Student: A proline sits in a loop of the target, small ribosomal subunit protein uS8 from the Parcubacteria group, and several side chains of a designed nanobody gather around it.

The target is: MTDPIADMLTRIKNAYAVKKETVSVPYSKFKYALAQVLGKEGFVMEVERKGRGVKRTIAIKLNYVEGEPAVTNFKRISKPGQRTYSGYSEISKHRRGRGMAILSTPQGLLTDKEARKNKIGGEILCEIW

The starting nanobody is: QVQLQESGGGLVQPGGSLRLSCAASGRISSDYYMSWFRQAPGKEREFVAVASWGGDITFYADSVQGRFTVSRDDAKNTVYLQMNSLKPEDTAVYYCAILSVYAASIDDAYWGQGTQVTVSS

How do they meet?

Tutor: The complexes are computed models, and every binding outcome is a prediction drawn from them, with nothing measured. Numbering is sequential along each chain, not by an antibody scheme. Your proline is target Pro106, touched by binder Tyr33, Val50 and Leu99. The binder's CDR2 loop lies against target Tyr85, while CDR3 forms backbone hydrogen bonds with target Gln107 and Leu109. Each mutant of the binder is compared with the baseline, the best design so far.

Student: In which direction does serine 35 to isoleucine push predicted binding?

Tutor: Sharply downward. Ser35, in CDR1, only grazes target Pro106, and the mutant has no reliable bound pose. There may be too little room for isoleucine.

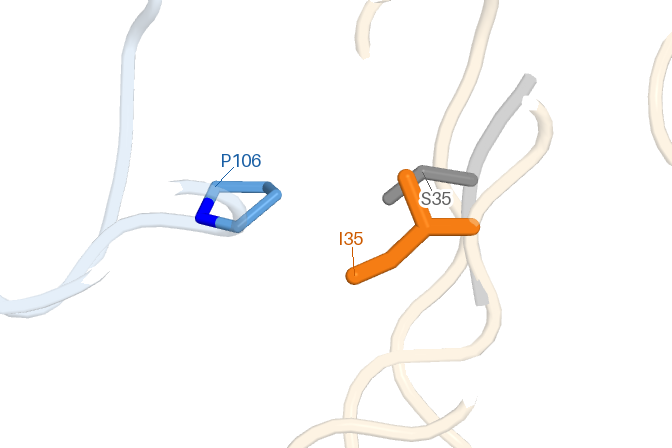
Serine 35 to isoleucine beside target Pro106, with the old side chain gray, the new one orange and the target blue. Dashes in these pictures mark polar contacts in a single prediction; the text goes by what most predictions agree on, which may be fewer bonds.

Student: Is leucine 99 to lysine likely to gain or lose affinity?

Tutor: Likely to lose it. Leu99, in CDR3, rests against target Pro106 and Gln107. Lysine keeps the proline contact and hydrogen bonds to the target's Thr105 backbone, but leaves Gln107. Despite some new packing elsewhere, binder Tyr33 also loses a hydrogen bond to target Ser104. A charge may be costly in these close quarters.

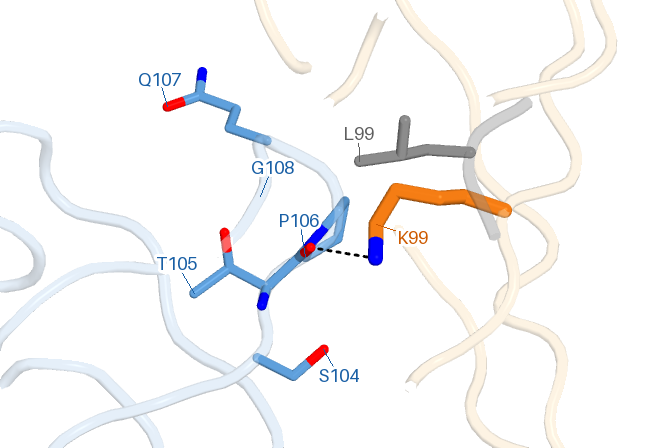
Leucine 99 to lysine, with target Ser104 through Gly108.

Student: If we change isoleucine 106 to tyrosine, do we lose predicted affinity?

Tutor: Yes, it falls steeply. The binder's Ile106, in CDR3, lies against target Gln107, and their backbones share a hydrogen bond. With tyrosine, no convincing pose emerges, perhaps because the ring is too bulky.

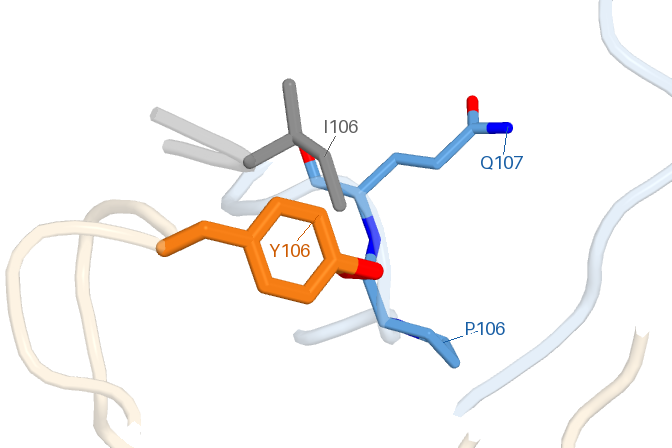
Binder isoleucine 106 to tyrosine, near target Pro106 and Gln107.

Student: Which way does isoleucine 106 to leucine push modelled binding?

Tutor: Nowhere much. Leucine still touches target Gln107, though the backbone hydrogen bond disappears. An aliphatic side chain of this size seems sufficient. The baseline keeps isoleucine.

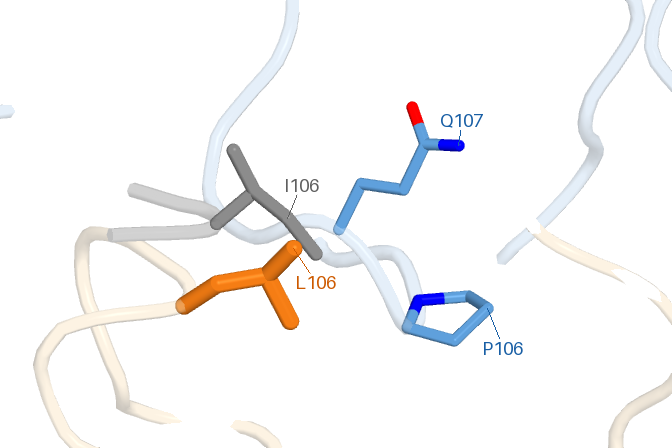
Binder isoleucine 106 to leucine, near target Pro106 and Gln107.

Student: How would you assess tyrosine 102 to arginine?

Tutor: Likely to gain affinity, and it becomes the baseline. Tyr102, in CDR3, contacts target Phe30 and hydrogen bonds to target Arg83. Arginine gives up that bond but keeps Phe30, reaches target Ile5 and forms a salt bridge with target Glu123. These gains may offset the nearby positive charges of target Arg76 and Arg83.

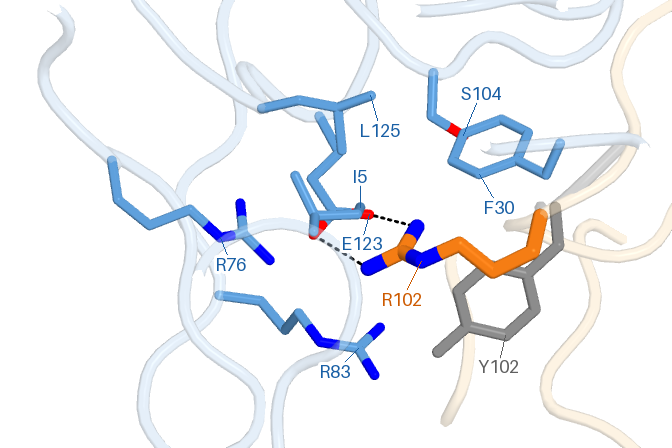
Tyrosine 102 to arginine among target Ile5, Phe30, Arg76, Arg83 and Glu123.

Student: If we combine tyrosine 33 to tryptophan with glycine 55 to asparagine, do we lose predicted affinity?

Tutor: No, we gain it, and both edits join the baseline. Tyr33, in CDR1, covers target Ser104 through Pro106 and hydrogen bonds to Ser104. The broader tryptophan also reaches target Tyr85, Gly122 and Glu123, keeping one bond to Ser104 while its backbone bond shifts from Ser104 to Thr105. Binder Phe59 gains contact with target Gly122 too. Neither residue at position 55, in CDR2, makes a lasting contact here. The contacts point toward tryptophan, but the paired edits prevent assigning credit.

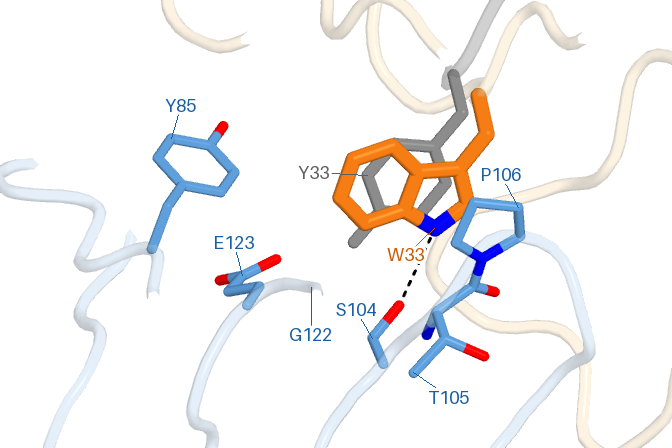
Tyrosine 33 to tryptophan, with target Tyr85, Ser104 through Pro106, Gly122 and Glu123.

Student: In which direction does isoleucine 57 to phenylalanine move predicted binding?

Tutor: Upward, so this edit is carried forward. Ile57, in CDR2, touches only target Tyr85, whereas phenylalanine also covers Ser86 and Gly122. Binder Phe59 yields those latter contacts and picks up target Tyr88 and Ile120. The neighboring rings appear to cover this surface more fully together.

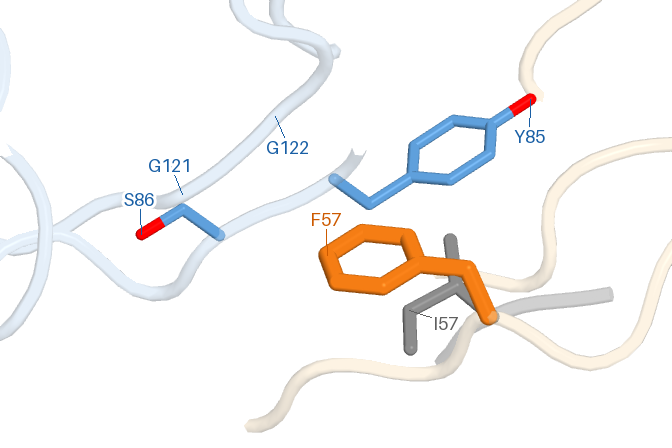
Isoleucine 57 to phenylalanine, with target Tyr85, Ser86, Gly121 and Gly122.

Student: Is serine 35 to threonine likely to gain or lose affinity?

Tutor: Likely neither, and serine stays. Threonine sits more firmly against target Pro106, but binder Phe47 loses its contact with that proline, possibly an even trade.

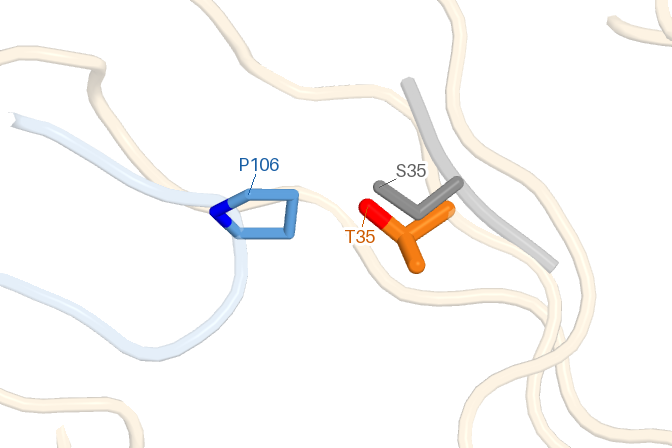
Serine 35 to threonine beside target Pro106.

Student: With valine 50 to aspartate and serine 52 to aspartate, do we lose predicted affinity?

Tutor: Yes, a great deal. In CDR2, Val50 meets target Pro106 and Ser52 meets target Tyr85, and the mutant cannot be placed with confidence. Burying carboxylates against those uncharged rings is probably costly, though neither edit can be blamed individually.

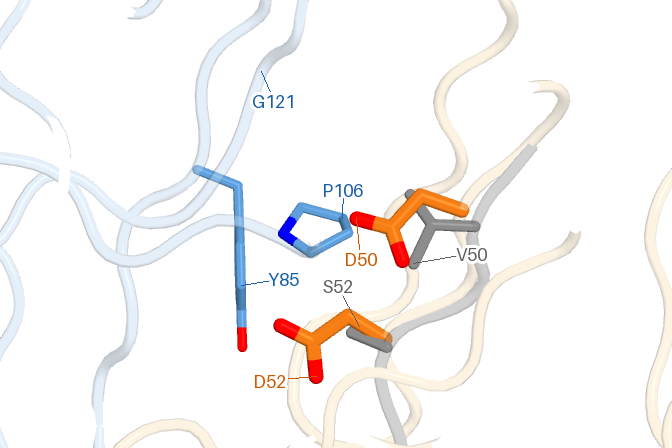
Valine 50 to aspartate and serine 52 to aspartate, laid onto the baseline's pose, with target Tyr85, Pro106 and Gly121.

Student: Where does changing arginine 102 to tyrosine push modelled binding?

Tutor: It stays about level, and arginine remains. Tyrosine keeps the contacts with target Ile5 and Phe30, shedding both the Glu123 salt bridge and the like-charge proximity. Arginine's earlier advantage does not show in this baseline, so its salt bridge seems dispensable.

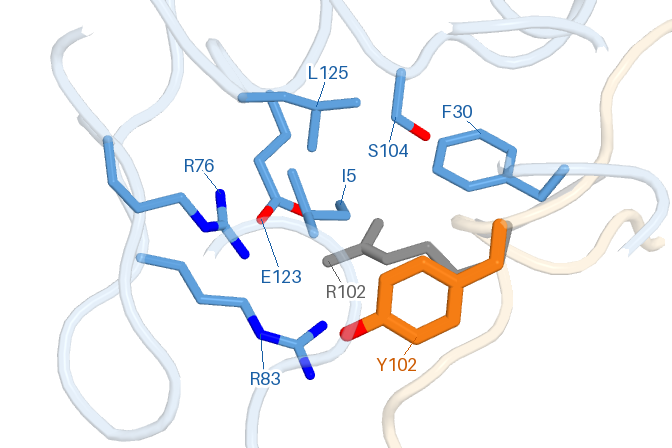
Arginine 102 to tyrosine among target Ile5, Phe30, Arg76, Arg83 and Glu123.

Student: What is your assessment of aspartate 108 to glycine?

Tutor: Affinity is expected to hold, and the baseline is unchanged. Asp108, in CDR3, forms a salt bridge with target Lys29, while glycine has no regular partner. Binder Arg102 also loses touch with target Ile5 but escapes target Arg76 and Arg83. These effects may cancel, or the bridge may be worth little.

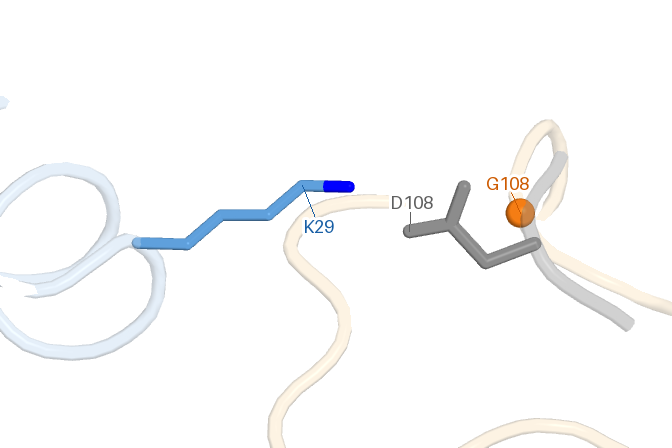
Aspartate 108 to glycine beside target Lys29.

Student: If we change serine 52 to asparagine, do we lose predicted affinity?

Tutor: No, it is kept. Either side chain leans on target Tyr85, and asparagine adds no new contact. Serine stays.

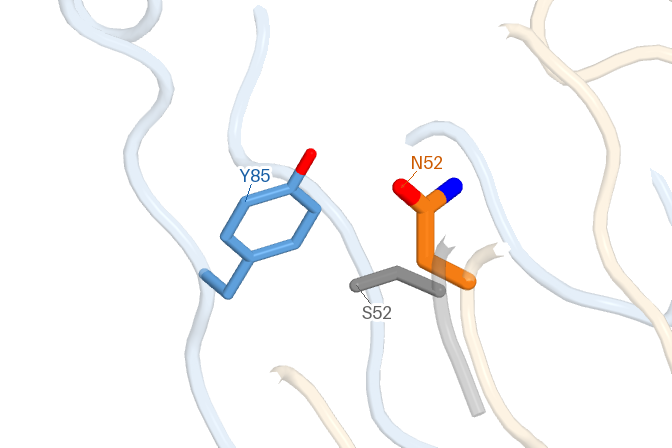
Serine 52 to asparagine beside target Tyr85.

Student: Which way does alanine 103 to methionine send computed binding?

Tutor: Downward. At this CDR3 position, both residues merely brush target Phe30, Gly108 and Leu109, which explains little. However, binder Ile106 loses its backbone hydrogen bond with target Gln107, suggesting that the longer side chain disturbs the loop.

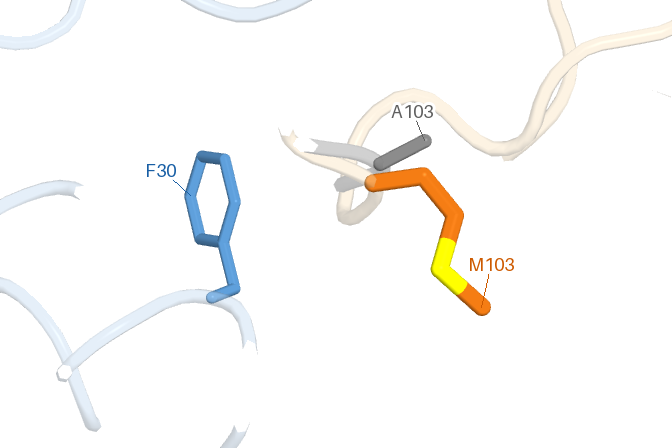
Alanine 103 to methionine near target Phe30.

Student: Is leucine 99 to tryptophan likely to gain or lose affinity?

Tutor: Likely to lose it, by a wide margin. Where leucine touches target Pro106 and Gln107, tryptophan contacts Tyr85, Ser104 through Pro106, Gly122 and Glu123. Binder Trp33 already occupies that patch, and it loses its hydrogen bonds to target Ser104 and Thr105. The rings apparently compete for one site.

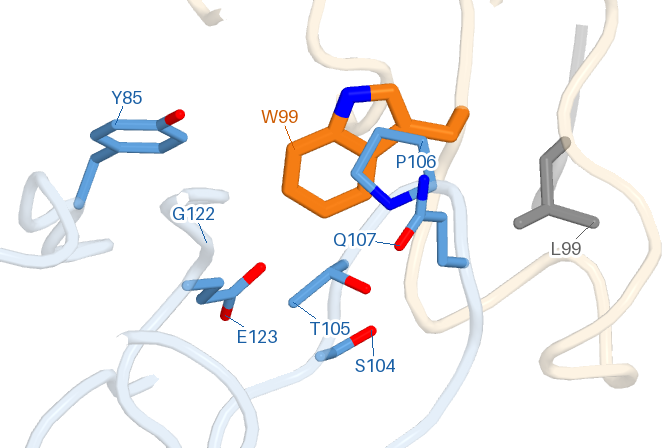
Leucine 99 to tryptophan, with target Tyr85, Ser104 through Gln107, Gly122 and Glu123.

Student: Does asparagine 55 to isoleucine cost us predicted affinity?

Tutor: No, it is about the same, and asparagine stays. In the current baseline, Asn55 both touches target Tyr85 and hydrogen bonds to it. Isoleucine retains only the packing, so that bond seems to matter little.

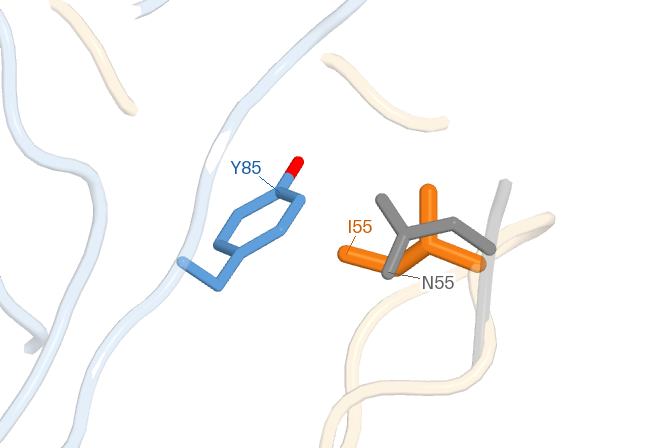
Asparagine 55 to isoleucine beside target Tyr85.

Student: In which direction does serine 35 to glutamine push modelled binding?

Tutor: Far downward. Serine hardly reaches target Pro106, while glutamine presses against it and bonds to its backbone. Yet binder Trp33 loses contact with target Glu123, and binder Phe37 with target Gln107. The extra length may wedge the surfaces apart.

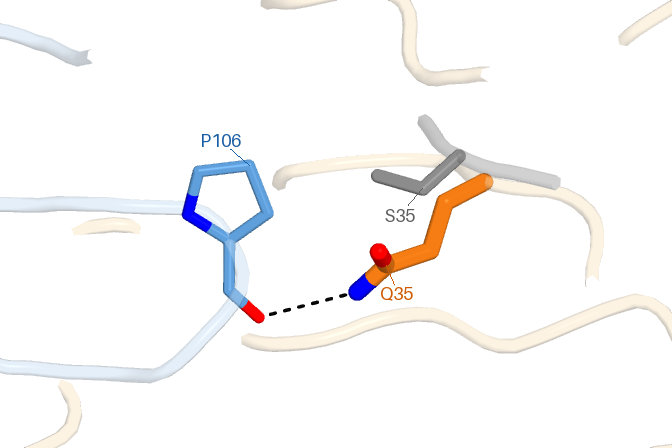
Serine 35 to glutamine beside target Pro106.

Student: Would you expect serine 35 to asparagine to gain or lose affinity?

Tutor: A large loss is predicted. Asparagine makes fuller contact with target Pro106 than serine does, but binder Phe37 again parts from target Gln107. With threonine tolerated and isoleucine, glutamine and asparagine all disfavored, size looks more important here than polarity.

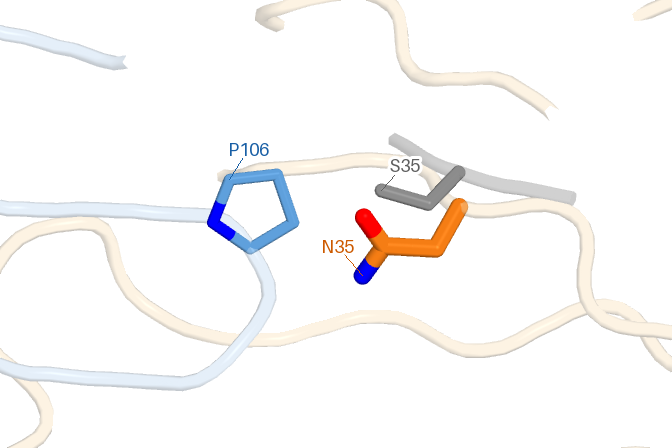
Serine 35 to asparagine beside target Pro106.

Student: Which design comes out best overall?

Tutor: The one carrying tyrosine 33 to tryptophan, glycine 55 to asparagine, isoleucine 57 to phenylalanine and tyrosine 102 to arginine. It is predicted to bind far better than the start, with a confidently modelled interface.

Its sequence is: QVQLQESGGGLVQPGGSLRLSCAASGRISSDYWMSWFRQAPGKEREFVAVASWGNDFTFYADSVQGRFTVSRDDAKNTVYLQMNSLKPEDTAVYYCAILSVRAASIDDAYWGQGTQVTVSS

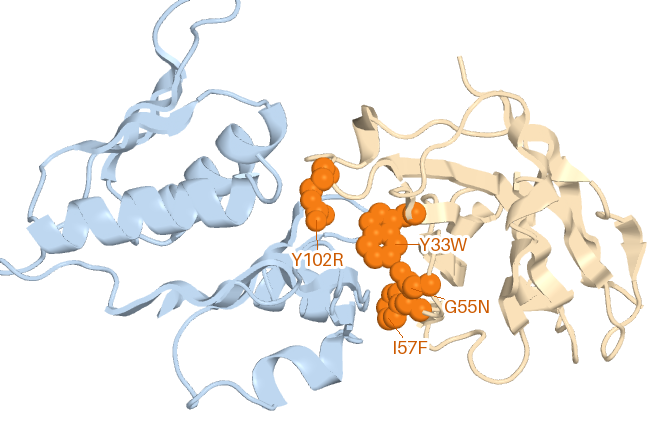
The final complex, with the target pale blue, the binder pale orange and side chains that differ from the start as orange spheres.

Student: What does this target want from a binder?

Tutor: The predictions favor broad aromatic coverage around target Pro106 and Tyr85, supplied by binder Trp33, Phe57 and Phe59. Beside these rings they favor leucine at 99, isoleucine or leucine at 106, and uncharged residues across 50 and 52. Binder position 102 suits a large side chain reaching target Phe30, with arginine ahead of tyrosine in only one of the comparisons. Binder positions 55 and 108 seem more forgiving.

They also favor keeping binder position 35 as small as serine or threonine, and 103 as alanine. The things to avoid are lysine or tryptophan at 99, tyrosine at 106, paired aspartates at 50 and 52, and, more generally, bulk that gains contacts by displacing a well-seated neighbor.